# A nanobody against a basic face of the ribonuclease P protein

A surface rich in lysine and arginine poses an awkward chemical problem. Its flexible, charged side chains are comfortable in water, so a binder must compensate for any that it buries while also fitting the nonpolar patches between them. The site here, on the ribonuclease P protein component from Peptostreptococcaceae, was such a surface, spread over strands, helices and loops. All structures and binding outcomes below were computed, and none was measured.

Target sequence: MDFEMLKKDKEFKYLYSRGKSFANKKLVMYYTYTKSDVPKIGISVSKKVGKAITRNYLRRIIKENLRNRQDLKKNINMIIIVRVGADDLDYRSMGKSLSHLFNKCKLTVNNKGDE

Starting nanobody (VHH): QVQLQESGGGLVQPGGSLRLSCAASGFEQIILDPSWVRQAPGKGLEVVSDIRPDGRHWYYADSVRGRFTISRDNAKNTLYLQMNSLKPEDTAVYYCAKNVYLIGGGVDEYRGPGTQVTVSS

Backbone model:
């Protein structure tokens, strides 16, 4: 899907202080509904997850997972935080962990699997 | 300036209970949902539970579900972990952890020195 990156400090602060949150074993997500039809996405990886190369890889596979799916609501802003113990994720397992968050928080549109 | 201090650990028999506390001070940054994490001897860190600022809790560790309860007292800026039906495998150093937002979209994790919990006959 098309999305923009969160960059402004006030946008991060708003999501962290006022957003809804949900976590699984590997990820934490903060999110809020918006009036926009273009999602803004933040990705944060704790320094304790690993070396810079590993953290950059994890950021990249999150971005690619989000770009390669079309079933997310567009009126959301979110931050994905990668937690300690998540350095073993790859593209596929990251996709599963993200889907778990999105399904539990009802952030998907019901346009697949009913065919 | 930022301080996290855990307390309430100790030696307890299997089936016993403990209540951990974490006092926090010196935080001026936006503090994300706080958590309890633990490290058993020779093992890595495991997230035990998270809690939202409004006092609800968000939890993923299967090994403690139904036995442990996370809570907070916003007036005292204190995080709690009530641990019931303790098992030897719960033996670990328990840390209070808070993720802190860094300018530029990063996060850093602050942890206290930890409190030892030992569950043994």
């Amino acid at each position: 899907m098309d999305f923009e990156m969160l960059k402004k400090d006030k946008e991060f602060k708003y999501l962290y202080s006022r957003g809804k949150s949900f976590a699984n074993k590997k990820l934490v997500m903060y999110y809020t509904y918006t009036k926009s039809d273009v999602p803004k996405i933040g990705i944060s990886v704790s320094k304790k997850v690993g070396k810079a190369i590993t953290r950059n890889y994890l950021r990249r596979i999150i971005k690619e997972n989000l770009r390669n799916r079309q079933d997310l609501k567009k009126n959301i802003n979110m931050i994905i935080i990668v937690r300690v113990g998540a350095d073993d994720l790859d593209y596929r397992s990251m996709g599963k962990s993200l889907s778990h968050l999105f399904n539990k928080c009802k952030l998907t549109v019901n346009n697949k699997g009913d065919e | 300036q930022v301080q996290l201090q855990e307390s309430g650990g100790g030696l307890v028999q299997p089936g016993g209970s403990l209540r951990l506390s974490c006092a926090a001070s010196g935080f001026e940054q936006i503090i994300l949902d706080p958590s309890w994490v633990r490290q058993a001897p020779g093992k890595g860190l495991e997230v035990v539970s998270d809690i939202r600022p409004d006092g609800r809790h968000w939890y993923y560790a299967d090994s403690v579900r139904g036995r442990f309860t996370i809570s907070r007292d916003n007036a005292k800026n204190t995080l709690y972990l009530q641990m019931n039906s303790l098992k030897p495998e719960d033996t670990a150093v328990y840390y209070c952890a808070k993720n802190v937002y860094l300018i530029g979209g990063g996060v850093d994790e602050y942890r206290g020195p930890g409190t030892q919990v030992t569950v043994s006959s």

Residues are numbered sequentially along each chain, without antibody conventions.

In the starting model, the binder's CDR2 Asp50 formed a salt bridge with target Arg83, while framework Val47 and Leu45 lay against target Arg83 and Val84, respectively. In CDR3, Tyr101 met target Tyr16, Gly105 made a backbone hydrogen bond to target Ser44, and Val107 covered target Ser44 and Ser46. Framework Arg111 sat near the like charge of target Lys48. Each candidate was made from, and compared with, the best design so far, called the parent sequence.

## 1. R52Y

Arg52 in CDR2 only grazed target Gly19, Lys20 and Ser21. Predicted affinity following R52Y turned out lower, and arginine stayed. The candidate could not be placed reliably, so the contacts offered no explanation.

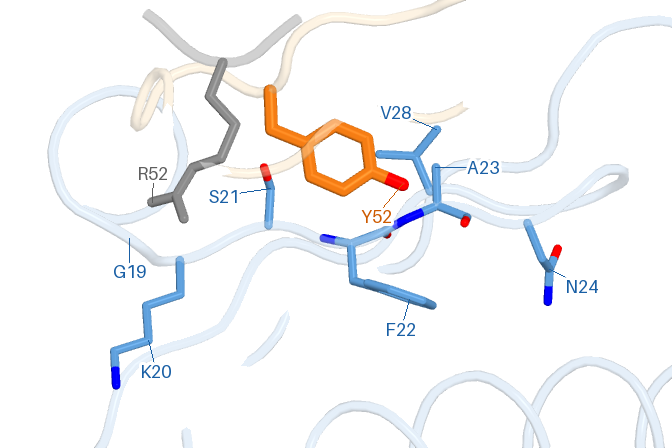
R52Y overlaid on the parent pose near target Gly19 to Asn24 and Val28, with the old side chain gray, the new one orange and target residues blue. In every panel, a dashed line is a polar contact in that particular model; the text counts only contacts that most of the models share.

## 2. D33Y

Asp33 in CDR1 made marginal contact with target Tyr30. The computed affinity conferred by D33Y far exceeded that of the parent sequence, and the mutation was carried forward. The new ring rested on target Val28, while binder Tyr59 gained contact with target Ala23 and binder Val107 with target Ile81. This nonpolar stretch of sheet probably suited a ring better than a carboxylate, which is costly to strip of water.

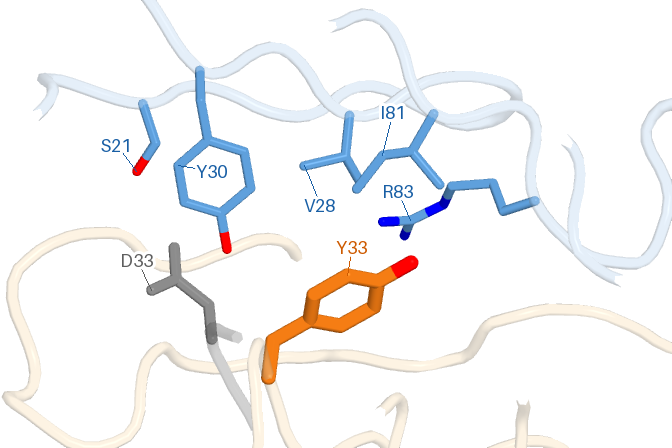
D33Y beside target Val28, Tyr30 and Ile81.

## 3. L32F

Leu32 in CDR1 leaned on target Tyr16 and made a backbone hydrogen bond to target Tyr30. Relative to the parent sequence, L32F made the nanobody a far poorer predicted binder. Phenylalanine found no lasting contact, and CDR3 lost the packing of Tyr101 on target Asp9 and Val107 on target Ser44. The rigid ring may not have fitted the space that leucine filled.

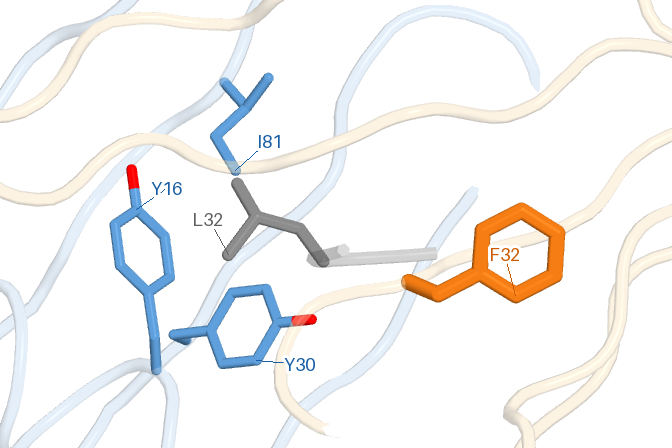
L32F with target Tyr16, Tyr30 and Ile81.

## 4. D50W

Asp50 in CDR2 held the salt bridge to target Arg83. Judged against the parent sequence, D50W conferred greatly diminished binding in the model, and no dependable pose emerged. Replacing the arginine's counter-charge with a bulky indole was a plausible cause.

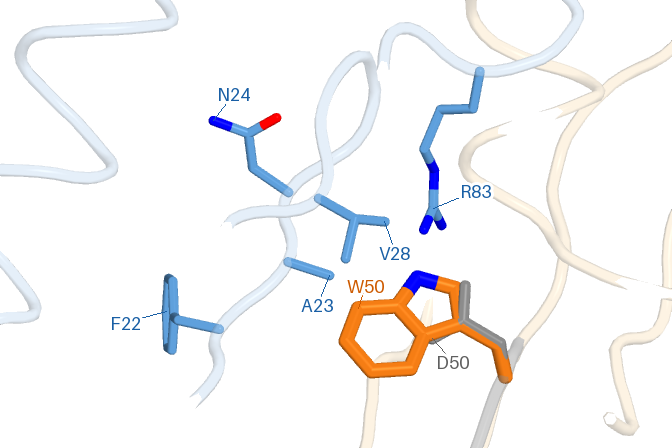
D50W overlaid on the parent pose near target Ala23, Val28 and Arg83.

## 5. G106P

Gly106 in CDR3 brushed target Ser44. G106P registered as a predicted regression from the parent sequence. Proline skimmed target Ser44 and Val45, and the backbone hydrogen bond to Ser44 passed from binder Gly105 to Val107. Binder Ile103 gained target Lys13, while binder Tyr101 lost its packing on target Asp9. Proline's restricted backbone apparently rearranged the loop unfavorably.

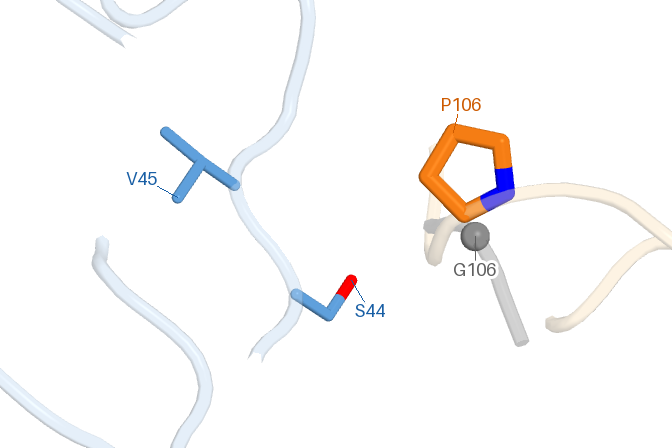
G106P next to target Ser44 and Val45.

## 6. W58I and I103P

Trp58 in CDR2 had no persistent target contact, and Ile103 in CDR3 hardly reached target Asp9. Following W58I and I103P, the nanobody was predicted to bind much more tightly, and both entered the parent sequence.

Ile58 settled against target Phe22 and Ala23, while Pro103 still only skimmed target Asp9. Binder Val107 gained a main-chain hydrogen bond with the backbone of target Lys47, and binder Asp108 packed against that lysine, although binder Glu109 lost its packing on target Lys48. Isoleucine may have fitted the strand better, and proline may have steadied CDR3, but neither was tested alone.

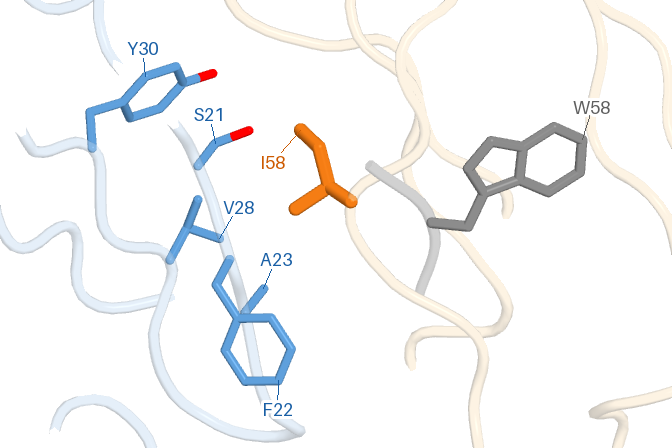
W58I with target Ser21, Phe22 and Ala23.

## 7. E28T

Glu28 in CDR1 had no stable partner on the target. Modelled affinity following E28T turned out essentially unchanged, and the parent sequence was retained. Threonine found no partner either, suggesting a position outside the interface.

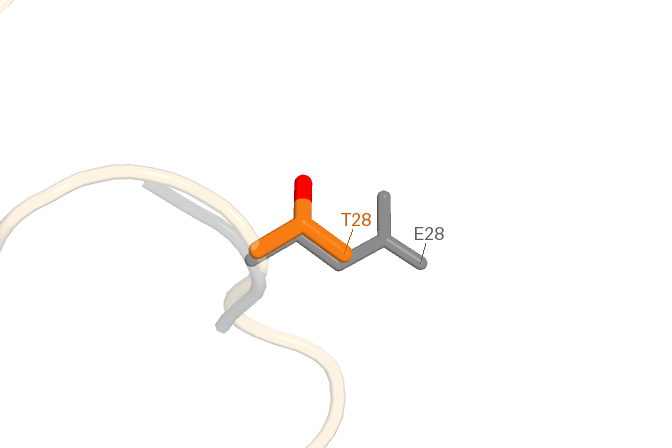
E28T, with no target residue near enough to draw.

## 8. D108N

Asp108 in CDR3 lay against target Lys47 and formed a salt bridge with Lys48. The predicted affinity conferred by D108N trailed far behind that of the parent sequence. Asparagine scarcely touched either lysine. Binder Glu109 lost its backbone hydrogen bond to target Lys48, and binder Arg52 and Val107 lost their packing on target Ser21 and Ser44, respectively. Since the amide is nearly the same size as the acid, the missing charge was the likely cause.

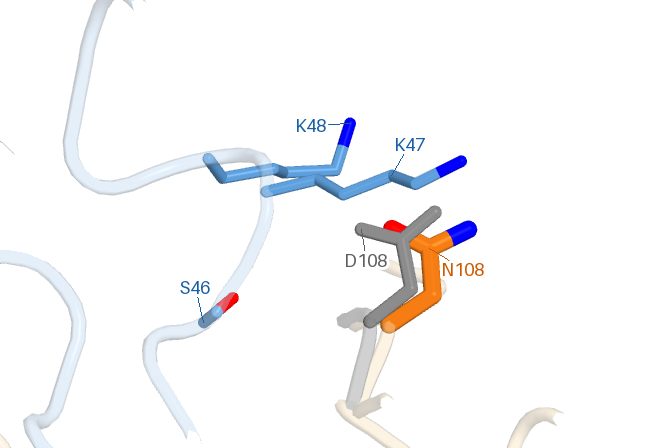
D108N beside target Ser46, Lys47 and Lys48.

## 9. Y59E

Tyr59 in CDR2 stretched across target Ala23, Asn24 and Lys25. Relative to the parent sequence, Y59E gave a much poorer computed binder, with no trustworthy pose. Even near a lysine, an acid seemingly could not replace the ring's broad packing surface.

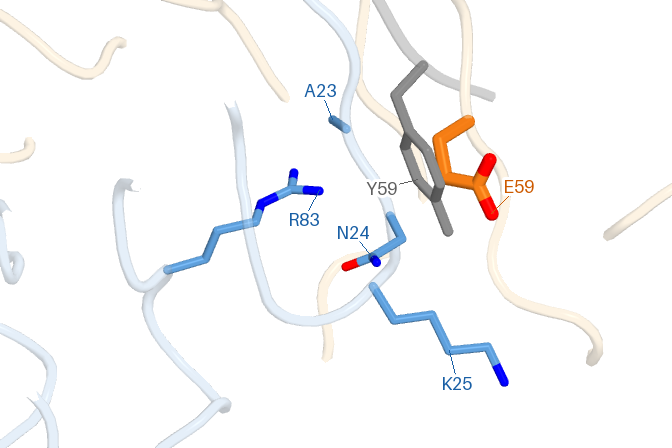
Y59E near target Ala23, Asn24, Lys25 and Arg83.

## 10. Y59L and Y101W

Binder Tyr59 covered target Ala23 to Lys25. Tyr101 in CDR3 hydrogen-bonded to target Asp9 and nestled against that helix at Asp9, Phe12, Lys13 and Tyr16. Judged against the parent sequence, Y59L with Y101W sharply diminished predicted binding.

Leu59 retained only target Asn24. Trp101 kept the helix packing but lacked the hydrogen bond, and binder Val107 left target Ile81. Either the smaller side chain at 59 or the missing hydroxyl at 101 could have been responsible.

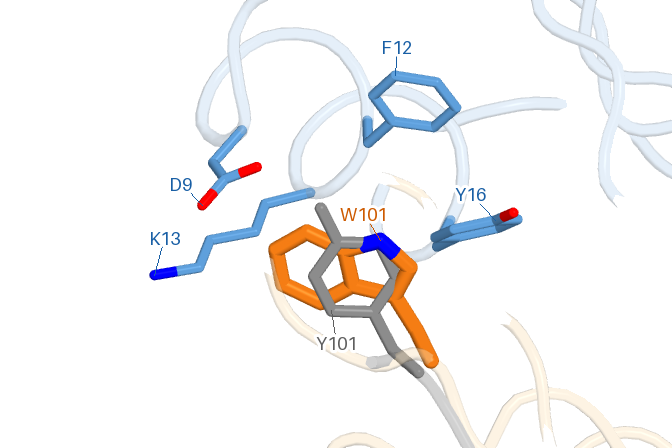
Y101W against target Asp9, Phe12, Lys13 and Tyr16.

## 11. I30W

Ile30 in CDR1 rested on target Lys13. I30W came out as a modelled step back from the parent sequence. Tryptophan merely grazed the lysine, and binder Arg52 lost its packing on target Tyr30. A compact aliphatic group probably lay more easily along the lysine's methylenes.

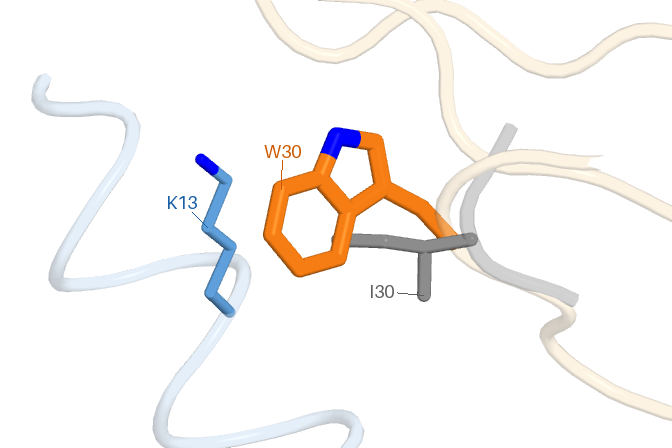
I30W beside target Lys13.

## 12. G105F and E109Q

In CDR3, Gly105 made a backbone hydrogen bond to target Ser44, while Glu109 made one to target Lys48 and contacted target Val84. Following G105F and E109Q, the nanobody was expected to bind far less tightly, and its placement was uncertain. Crowding at the glycine or loss of charge near the lysine might have contributed, but the two could not be separated.

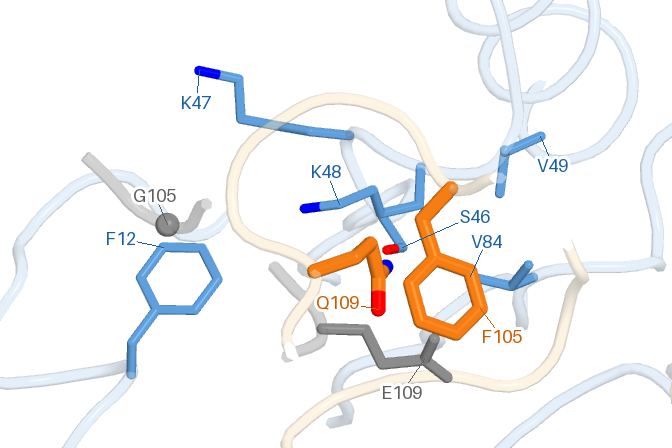
G105F and E109Q overlaid on the parent pose near target Phe12, Ser46, Lys48 and Val84.

## 13. Y59N

Binder Tyr59, lying over target Ala23, Asn24 and Lys25, was exchanged for a small amide. Computed affinity following Y59N turned out much lower, with no well-defined pose. Since neutral asparagine and charged glutamate both fared badly, loss of the ring seemed the common cause.

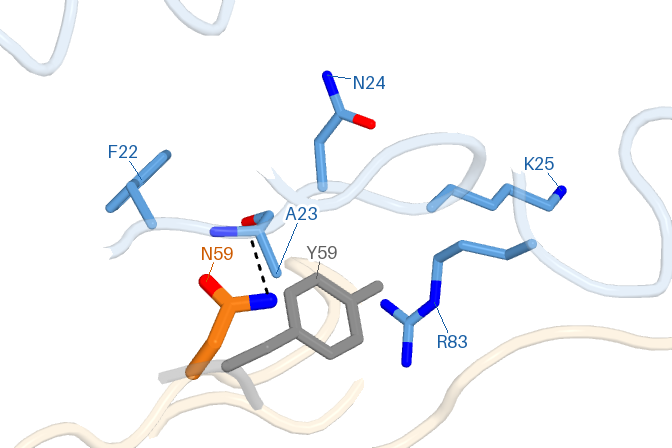
Y59N near target Phe22 to Lys25 and Arg83.

## 14. I58L and D108E

Binder Ile58 contacted target Phe22 and Ala23, while binder Asp108 engaged target Lys47 and Lys48. The predicted affinity conferred by I58L with D108E trailed that of the parent sequence.

Leu58 kept those contacts and added target Ser21, but Glu108 lost the salt bridge and only brushed target Ser46. Binder Arg52 lost its packing on Ser21 and its hydrogen bonds to the target backbone at Tyr16 and Gly19. The longer acid may have misplaced its charge, or leucine may have displaced the arginine.

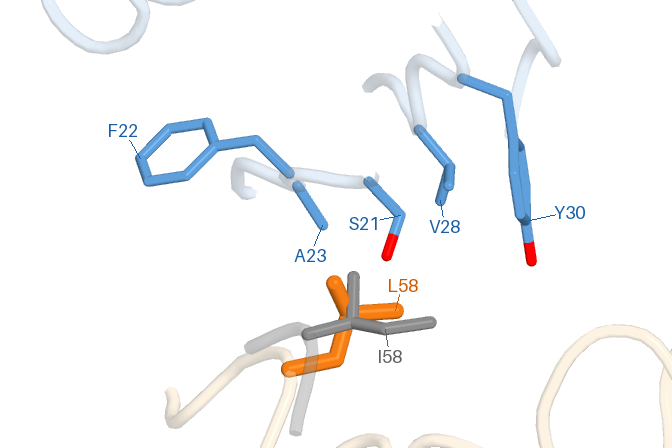
I58L with target Ser21, Phe22 and Ala23.

## 15. Y33F

Tyr33 in CDR1 sat on target Val28 and Tyr30. Relative to the parent sequence, Y33F made a roughly equivalent predicted binder, and tyrosine stayed. Phenylalanine made the same contacts, implying that the ring mattered and the hydroxyl added little.

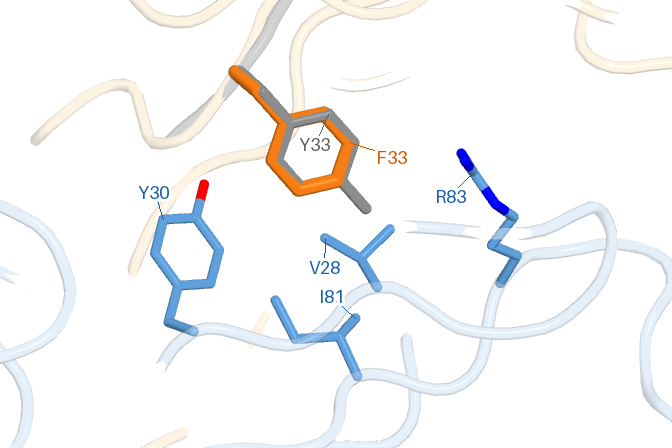
Y33F beside target Val28, Tyr30, Ile81 and Arg83.

## 16. R52H

By now, binder Arg52 hydrogen-bonded to target Ser21 and the backbone of target Tyr16 and Gly19, and lay against target Ser21 and Tyr30. Judged against the parent sequence, R52H conferred far weaker modelled binding. Histidine kept only glancing contact with Ser21 and Tyr30. Like tyrosine earlier, it presumably lacked arginine's combination of flexible reach and hydrogen-bond donors.

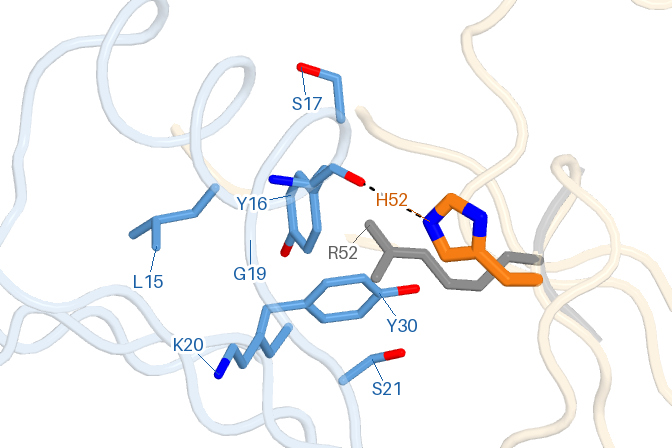
R52H among target Tyr16, Gly19, Ser21 and Tyr30.

## 17. L32V and R52E

Binder Leu32 engaged target Tyr16 and Tyr30, and binder Arg52 bonded to target Tyr16, Gly19 and Ser21. L32V with R52E amounted to a large predicted regression from the parent sequence.

The pose shifted, putting Val32 on target Val28 and Glu52 in a salt bridge with target Lys48. Binder Ile58 and Tyr101 lost their packing on target Phe22 and Asp9, respectively, and binder Gly105 its bond to target Ser44. The new ion pair apparently could not repay these losses, though neither mutation could be blamed alone.

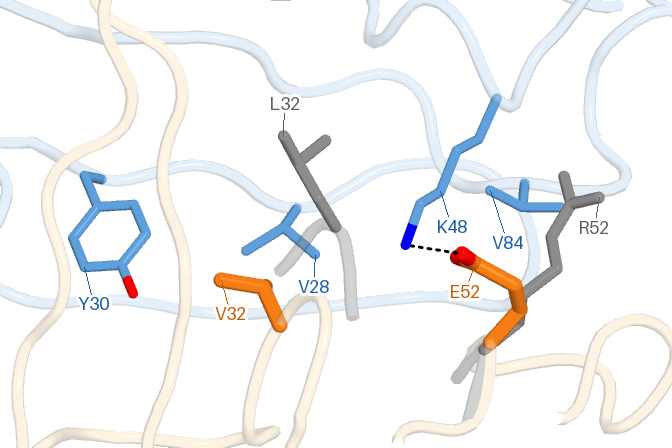
L32V and R52E, with the old binder laid onto the new pose, near target Val28, Tyr30, Lys48 and Val84.

## 18. P103Y and E109W

In CDR3, Pro103 skimmed target Asp9, while Glu109 touched target Val84 and made a backbone hydrogen bond to target Lys48. Following P103Y and E109W, the nanobody was predicted to bind much less tightly.

Tyr103 packed against target Asp9, and Trp109 kept the glutamate's contacts while adding packing on target Lys48. However, binder Val107 lost its backbone bond with target Lys47 and its contact with target Ile81, and binder Asp108 came off Lys47. The local gains may have distorted the loop between the mutations.

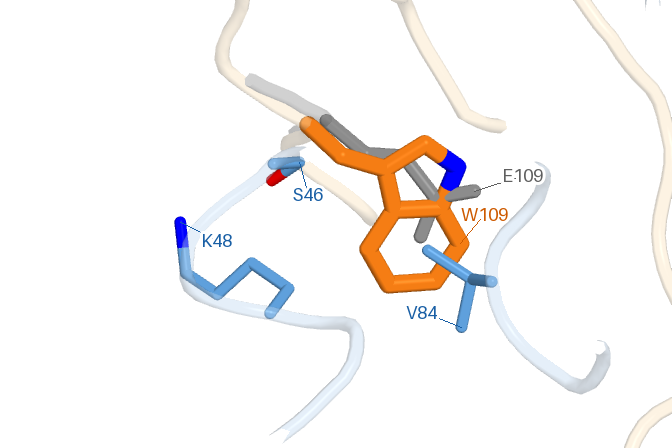
E109W beside target Ser46, Lys48 and Val84.

## 19. P34S

Pro34 in CDR1 made no sustained target contact. Predicted affinity following P34S turned out higher, and the mutation was kept. Serine made no sustained contact either. Binder Arg56 gained a hydrogen bond to the backbone of target Ser17, and binder Ile58 reached target Ser21, while binder Tyr59 and Asp108 lost their packing on target Lys25 and Lys47, respectively. A freer backbone may have let the loops resettle, but the contacts did not establish this.

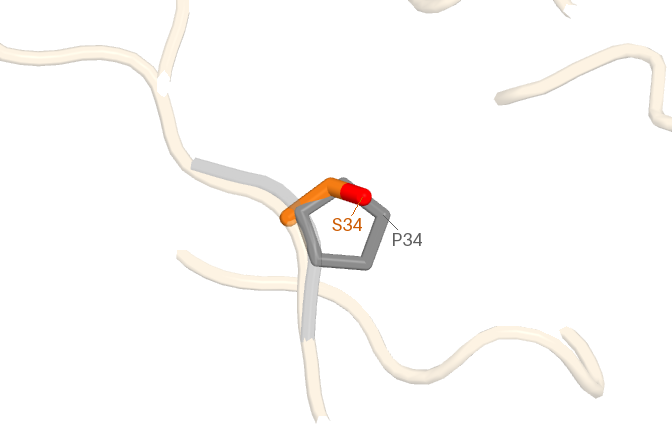
P34S, with no target residue near enough to draw.

## What the predictions favored

The best design carried D33Y, P34S, W58I and I103P. It had a confidently modelled interface and far better predicted binding than the start.

Final sequence: QVQLQESGGGLVQPGGSLRLSCAASGFEQIILYSSWVRQAPGKGLEVVSDIRPDGRHIYYADSVRGRFTISRDNAKNTLYLQMNSLKPEDTAVYYCAKNVYLPGGGVDEYRGPGTQVTVSS

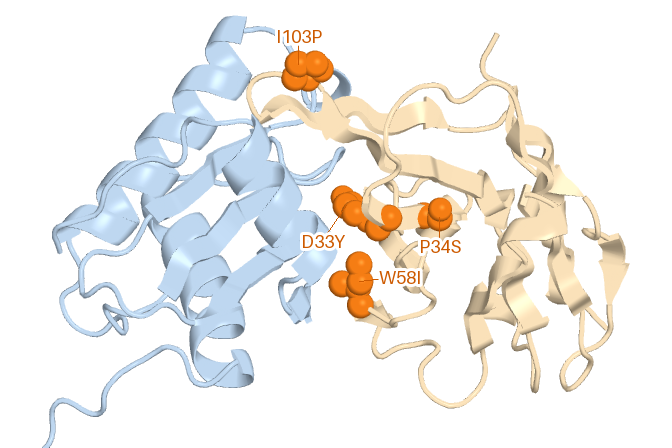
The final complex, with the target pale blue, the binder pale orange and side chains differing from the start as orange spheres.

Over the target's strands, the predictions favored nonpolar packing from the binder: an aromatic ring at 33, tyrosine at 59 and probably a compact aliphatic residue at 58, although Ile58 arrived together with Pro103. Against the target's helix, they favored binder Ile30 and Leu32 over larger aromatics, with binder Tyr101 supplying both packing and a hydrogen bond.

Charge appeared useful where it was precisely placed. The favored binder paired Asp50 with target Arg83 and Asp108 with target Lys48, yet kept a positive Arg52 to bond with the target's backbone. Its CDR3 retained Gly105 and Gly106 near target Ser44, Val107 against target Ile81, and Glu109 beside target Lys48 and Val84.

The predictions argued against adding acids merely because the target is basic, removing the salt-bridging aspartates, stiffening the glycine stretch, or enlarging side chains that already fitted.